Engineer: The target is a Pvc16 N-terminal domain-containing protein from Acidobacteriota.

Target sequence: MSQTAAIAGVTLTLKTLLETSYRARGGENRHLADVLVTTMPVDRARGVHHRCQLNLALATVVDNTSMRNAVGLGSRGGGVGSGATQALDLLYLLTAYGQEDDDVGAQHVLGAALRTLHEQPVLPAIVLADVFPHSGASGTLDQVRVTQAPLTREQIVAWWLAFHTPYRLSAAVQVTGVSLG

Starting minibinder: SYEEEKEETMELLERLERIAAKYGNFQLSVMIRLAMKAVREGADLEKVKKAARKLKKMVEELVRRN

This is the structural model for those sequences.
């Protein structure tokens, strides 16, 4: 039950972090003054509006076996069980849109998002633990890191094929250290 | 009443966020905005109030140092 909130909590934190960054940057860059941050599926992100937009779609959740093995190091004998801390890797696709579908505007939106995540690679755990106690945030969320995912062009193309939607300017990011325990 | 406590909590968080933004503390601003979203989404108000007290202390320390 409590593990189900951890994934949603990470998504909300990323959304809030990006929203806060665009608010801070909007005074100096007109493309960033009014950016909508959404958490929609890729094929539904762009509705009918024409605002600058950054969509944050969670594409894959993967069990991190290496992290699980590291956590299990402290177990003695048969103490390793299904109740041990489960570690997840989350892969997000960031899709950018410019005002009135201006592609240069989209490039500003995406660039600022990637810069922000590079500058803020550790997610704030304290508020998540206090507000979403089922997020798995206690103690281990202070190790939750965001990096740009090292996907090849072929892997990105495969994702867009699986989505059955027209390609949009995008980047993949990875969140590691998410604990469900 | 629940609605009165919710509104009071939101008003406090909004004040705190304005201060954090004024002093340019990005991380603190993000944490306060997360708490504000939690209030809007109907999170357990006692847990949000606990977080708000921690955030208030952090904002007070920010102001004291500047």
């Amino acid at each position: 039950m409590s593990q189900t909130a951890a994934i949603a909590g990470v998504t909300l934190t990323l959304k809030t972090l990006l929203e806060t960054s665009y608010r801070a940057r909007g005074g100096e860059n007109r493309h960033l003054a009014d950016v909508l941050v959404t958490t929609m599926p890729v094929d539904r992100a762009r509705g009918v509006h024409h605002r600058c937009q950054l969509n944050l779609a969670l594409a894959t959740v993967v069990d991190n076996t290496s992290m699980r093995n590291a956590v299990g190091l402290g177990s003695r004998g048969g103490g390793v069980g299904s109740g041990a801390t489960q570690a997840l890797d989350l892969l997000y696709l960031l899709t950018a849109y410019g005002q009135e579908d201006d592609d240069v505007g989209a490039q500003h939106v995406l660039g600022a998002a990637l810069r922000t995540l590079h500058e803020q690679p550790v997610l704030p755990a304290i508020v998540l633990a206090d507000v979403f106690p089922h997020s798995g945030a206690s103690g281990t969320l202070d190790q939750v890191r965001v990096t740009q995912a090292p996907l090849t062009r072929e892997q990105i193309v495969a994702w867009w094929l699986a989505f059955h939607t027209p390609y949009r300017l995008s980047a993949a990011v990875q969140v590691t250290g998410v604990s469900l325990g | 009443s629940y609605e009165e406590e919710k509104e009071e909590t939101m008003e406090l968080l909004e004040r705190l966020e304005r201060i954090a933004a004024k002093y340019g503390n990005f991380q603190l601003s993000v944490m306060i905005r997360l708490a504000m979203k939690a209030v809007r989404e109907g999170a357990d108000l006692e847990k949000v109030k606990k977080a708000a007290r921690k955030l208030k202390k952090m904002v007070e320390e920010l102001v004291r140092r500047n």

Analyst: All structures and binding changes discussed here are computational predictions rather than measurements.

Engineer: The first step is R33S+L55Y in the binder. What does it do?

Analyst: R33, on helix 2, lies against target T20 and hydrogen-bonds to it, close to the like-charged target R23. L55, on helix 3, rests on target V127. Computed binding goes down sharply from the start. S33 only grazes target T16, T20 and R23, and Y55 hardly meets V127 or D130. Both positions lose contact, so either could be responsible.

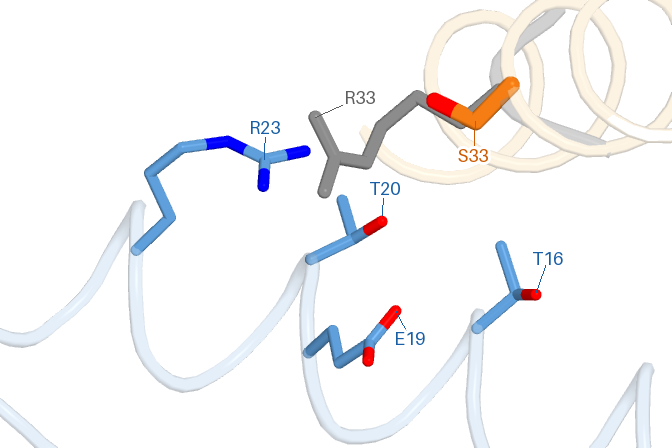
R33S beside target T16, E19, T20 and R23, with the old side chain gray, the new one orange and target residues blue. Each close-up shows one of several predicted models, with close polar atoms joined by dashes; the discussion ignores those that don't recur across predictions.

Engineer: What about M31V+A35V, again from the start?

Analyst: Both are on helix 2, where M31 covers target P124 and V127 and A35 just brushes V127. The pair comes out far behind in the prediction, with no reliable placement on the target. Valine has less reach than methionine and suits a helix less well than either original residue, which may explain the loss.

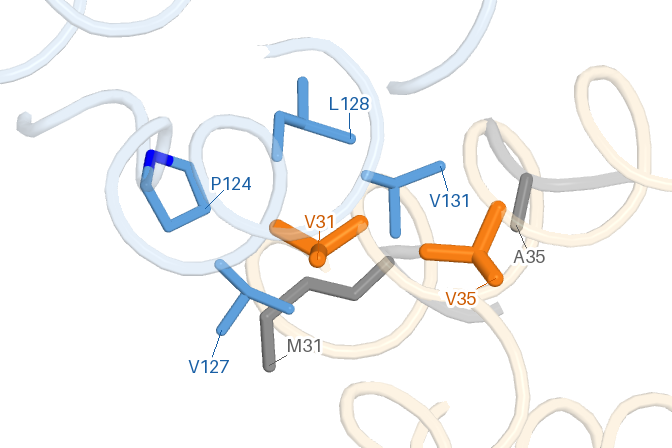
M31V+A35V near target P124, V127, L128 and V131.

Engineer: How does A51S fare?

Analyst: A51 sits on helix 3 against target D130. Computed binding is about unchanged. Serine keeps the contact and adds a hydrogen bond to D130, perhaps worth no more than the bonds to water it replaces. The start remains the running best.

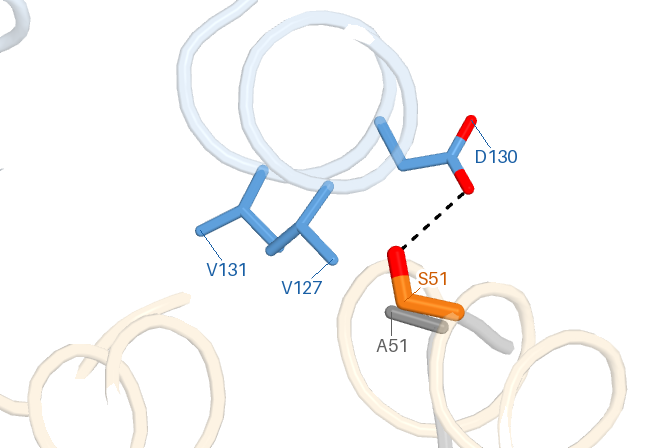
A51S with target V127, D130 and V131.

Engineer: And L34R?

Analyst: L34, in the middle of helix 2, nestles against L12, T13 and T16 on a target helix. The calculation strongly disfavors arginine and gives no trustworthy bound structure. A long, charged side chain probably cannot shed its water in this largely nonpolar spot without a heavy cost.

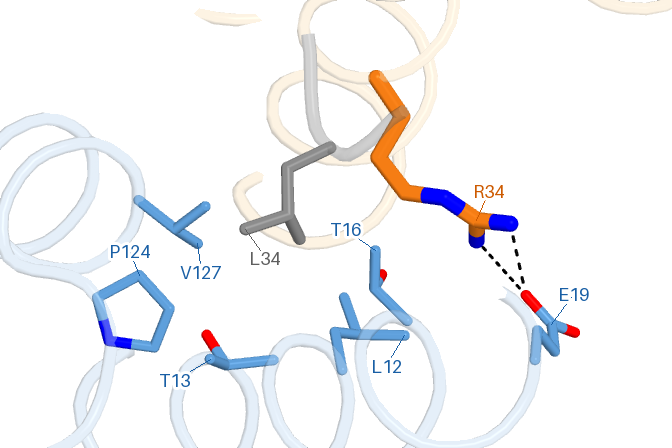
L34R among target L12, T13, T16, E19, P124 and V127.

Engineer: What happens with K37Q?

Analyst: K37, on helix 2, lies along target L12 and T16 and forms a salt bridge with E19. The variant comes out about level and is not kept. Glutamine retains only the L12 contact, which suggests the salt bridge adds little, as is common for charge pairs exposed to water.

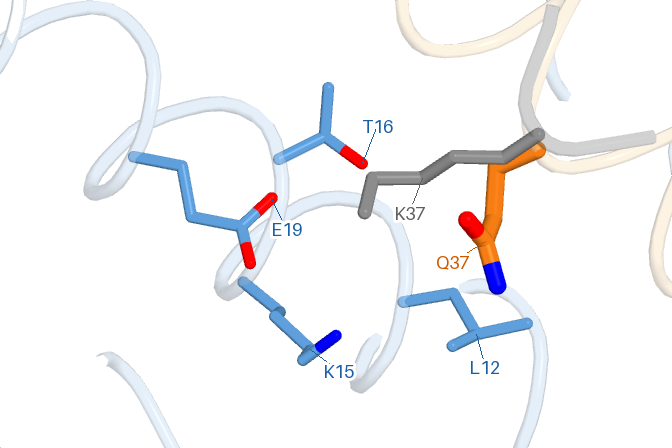
K37Q facing target L12, K15, T16 and E19.

Engineer: What does K50H do?

Analyst: K50, on helix 3, makes only glancing contact with target D130. The calculation has no real preference, so lysine stays. Histidine is just as marginal a neighbor of D130, so there seems little to gain or lose in this exchange.

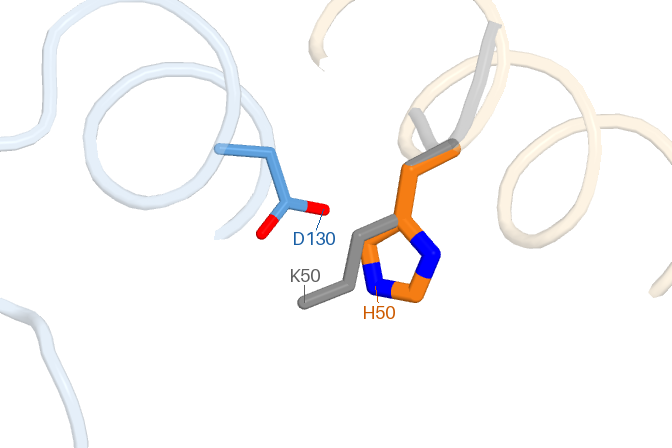
K50H near target D130.

Engineer: And the charge reversal R40E?

Analyst: R40 is on helix 2 and has no lasting contact with the target. Computed binding holds about steady, and the substitution is not carried forward. E40 finds no partner either. Elsewhere, binder F26 reaches target T116 and binder Q27 hydrogen-bonds to the backbone of target V122, without evident benefit.

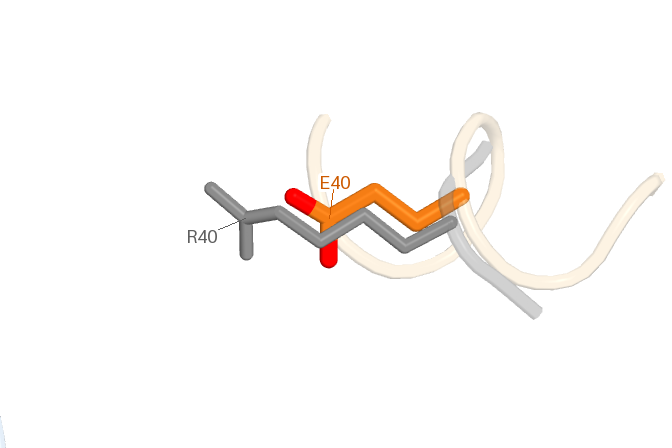
R40E, with no target residue close enough to be drawn.

Engineer: How about L34E+K54I?

Analyst: L34 contacts target L12, T13 and T16, while K54, on helix 3, leans on target D130 and makes a salt bridge with it. This is a much poorer predicted binder, and its position on the target is uncertain. Together with L34R, that suggests position 34 rejects charge of either sign, although removing the K54 salt bridge could also contribute.

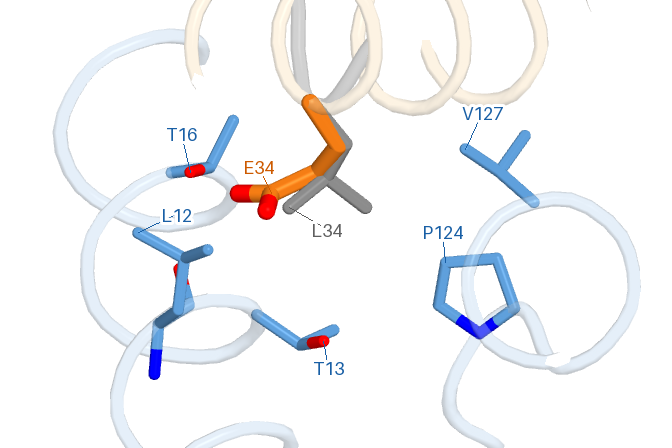
L34E, laid onto the earlier design's pose, with target L12, T13, T16, P124 and V127.

Engineer: V30T keeps nearly the same shape. What follows?

Analyst: V30, on helix 2, presses against target L17 and T20. Threonine comes out behind in the prediction. It touches target T16, L17 and P124, while binder F26 slips off target L17 and T20 toward A24. Binder Q27 and K37 gain hydrogen bonds to the target's V122 backbone and T16, respectively, but these do not compensate. Trading a methyl for a hydroxyl probably unsettles the nonpolar packing.

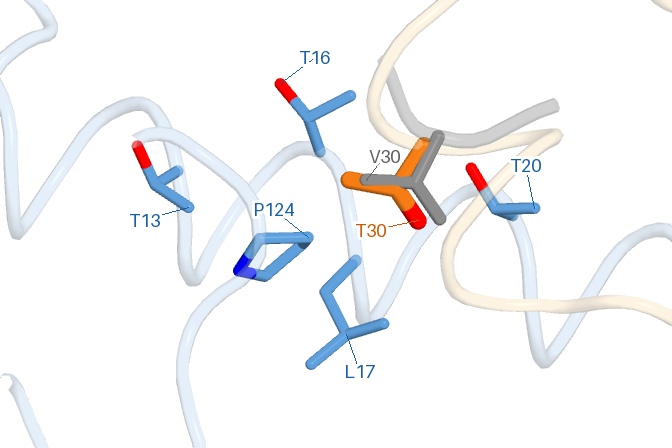
V30T amid target T13, T16, L17, T20 and P124.

Engineer: What about F26Q?

Analyst: F26, near the beginning of helix 2, spans target L17, T20, S21 and Q120. Computed binding goes down. Glutamine keeps only L17 and S21, although binder Q27 gains the bond to the target's V122 backbone and binder V30 reaches target T16. A polar amide likely covers this patch less well than a hydrophobic side chain.

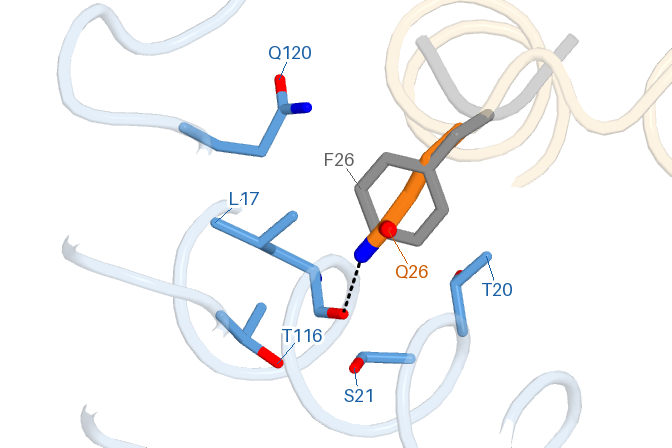
F26Q beside target L17, T20, S21, T116 and Q120.

Engineer: And L34M?

Analyst: This again replaces the leucine resting on target L12, T13 and T16. The prediction is roughly a tie, so the start is still the running best. Methionine keeps those contacts and adds target F132. Binder Q27 bonds to the target's V122 backbone, and binder K37 loses target L12 but gains a hydrogen bond to T16. Position 34 apparently tolerates a change of shape that stays hydrophobic.

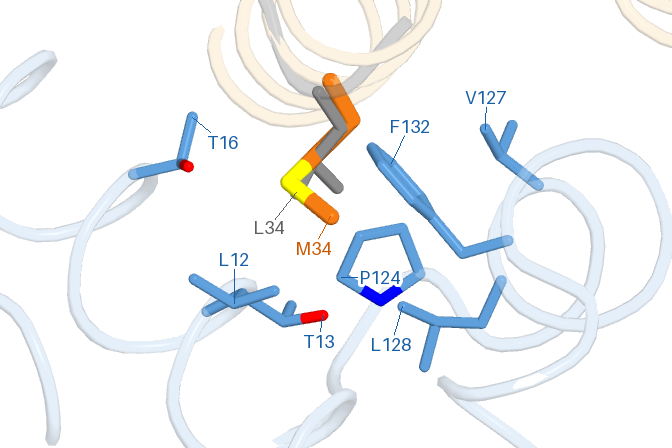
L34M among target L12, T13, T16, V127, L128 and F132.

Engineer: What does F26L give?

Analyst: The ring being replaced lies across target L17, T20, S21 and Q120. Leucine is favored by the calculation, and this variant becomes the running best. L26 touches the same residues, while binder V30 gains target T16 and binder Q27 bonds to the target's V122 backbone. Those gains also accompany F26Q, so they cannot be the whole explanation. Leucine may fit more easily than the ring while keeping the nonpolar coverage that glutamine gives up.

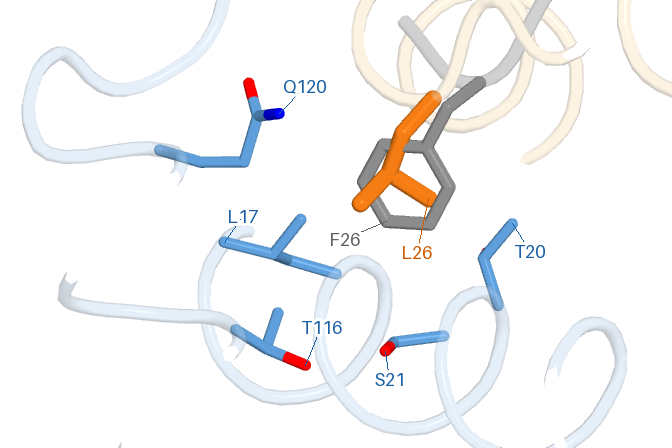
F26L beside target L17, T20, S21, T116 and Q120.

Engineer: With L26 in place, how does V30P do?

Analyst: V30 here contacts target T16, L17, T20 and P124. Computed binding drops steeply, and no dependable complex emerges. Proline lacks the backbone amide hydrogen that a helix relies on, so it probably distorts helix 2 where it meets the target.

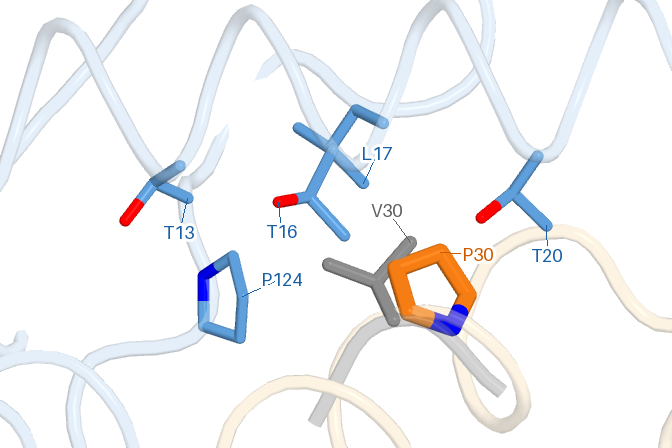
V30P amid target T13, T16, L17, T20 and P124.

Engineer: And L26D+K37R?

Analyst: L26 covers target L17, T20, S21 and Q120, and K37 touches target T16 and pairs with E19. The variant falls far behind in the prediction, with no clear binding arrangement. I suspect aspartate, since it puts charge where even glutamine is disfavored, whereas arginine preserves the charge at 37. This step cannot separate the two, though.

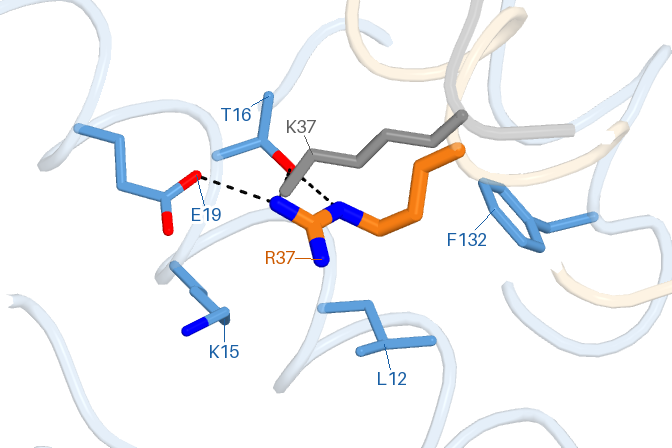
K37R near target L12, K15, T16, E19 and F132.

Engineer: What happens with K47R?

Analyst: In the running best, K47 on helix 3 only skims target D130. Computed binding goes up, so K47R is carried forward with F26L. Arginine settles against P133 in a target loop, and binder K54 gains packing against target D130. Since the charge is unchanged, the benefit plausibly comes from arginine's longer reach and flat end, which can lie against a proline ring.

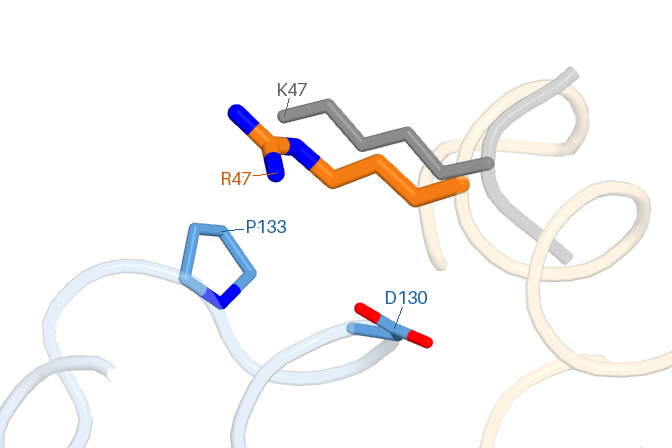
K47R with target D130 and P133.

Engineer: How about Q27R+V39H on that design?

Analyst: Both are on helix 2. Q27 hydrogen-bonds to target Q120 and the V122 backbone, while V39 has no persistent target contact. The pair comes out ahead in the prediction and joins the running best. R27 keeps those bonds and also lies on target P124. Binder V30 gains P124 too, and binder R47 reaches target V131. H39 still has no steady partner, so R27 is the likelier contributor, but neither substitution is tested alone.

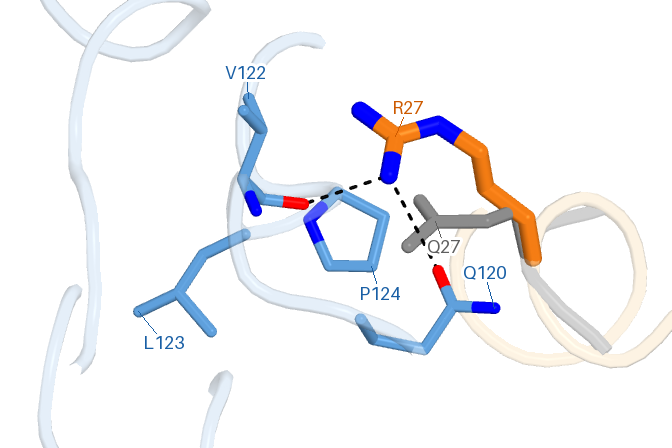
Q27R alongside target Q120, V122, L123 and P124.

Engineer: What does R33Y do?

Analyst: R33 rests on target T20 and hydrogen-bonds to it, near the positive target R23. Tyrosine makes a far poorer predicted binder. It touches T20 and R23 and hydrogen-bonds to R23, but the bond to T20 disappears. So do the salt bridge from E17, on binder helix 1, to target R23 and the contact of binder R47 with target V131. Those losses may outweigh any relief of charge repulsion.

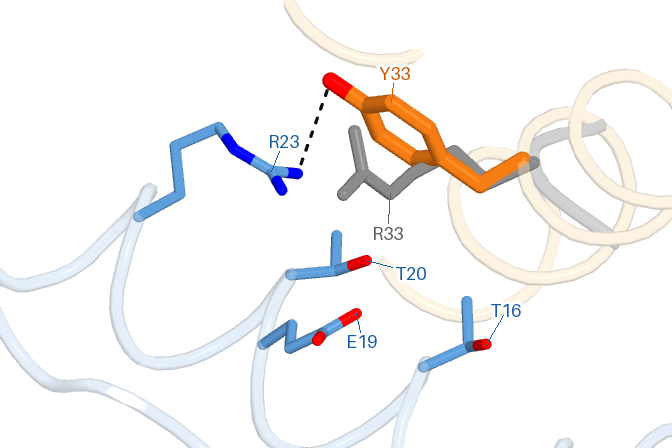
R33Y beside target T16, E19, T20 and R23.

Engineer: Which design ranks highest overall?

Analyst: The one carrying F26L+Q27R+V39H+K47R. It is a far better predicted binder than the start, and its interface is modelled with confidence.

Its sequence is: SYEEEKEETMELLERLERIAAKYGNLRLSVMIRLAMKAHREGADLERVKKAARKLKKMVEELVRRN

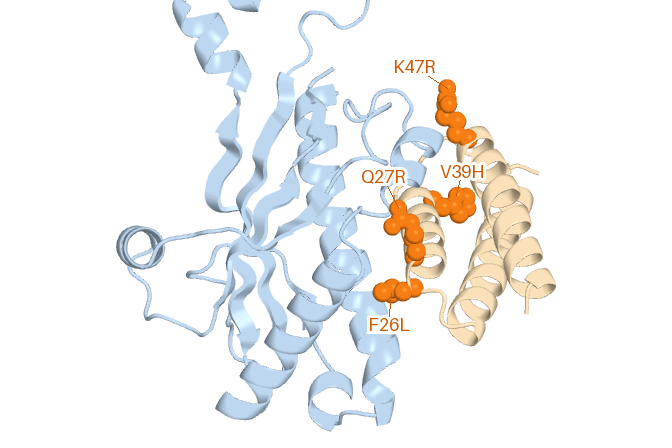
The whole final complex, with the target pale blue, the binder pale orange and the side chains that differ from the start as orange spheres.

Engineer: So what does this target want from a binder?

Analyst: The predictions favor a hydrophobic stripe on binder helix 2, laid against the target surface formed by L12 to S21 and P124 to F132. At binder position 26, leucine ranks above phenylalanine, and glutamine below it. Valine suits 30, and leucine or methionine suits 34. Binder M31 on target P124 and binder A38 on target V131 and F132 extend the stripe, though neither is varied alone.

Around it, the calculation favors long, positive side chains that also pack: binder R33 on target T20, R47 on target V131 and P133, and probably R27 along the target's Q120 to P124 loop. The top design also keeps salt bridges from binder E17 to target R23 and from binder K54 to target D130. The single substitutions at binder positions 37, 40, 50 and 51 make little computed difference, even when a polar bond is added or removed.

The predictions argue against polar or charged residues in the stripe, proline within helix 2, the paired valines at 31 and 35, and replacing binder R33 merely because a like charge sits nearby.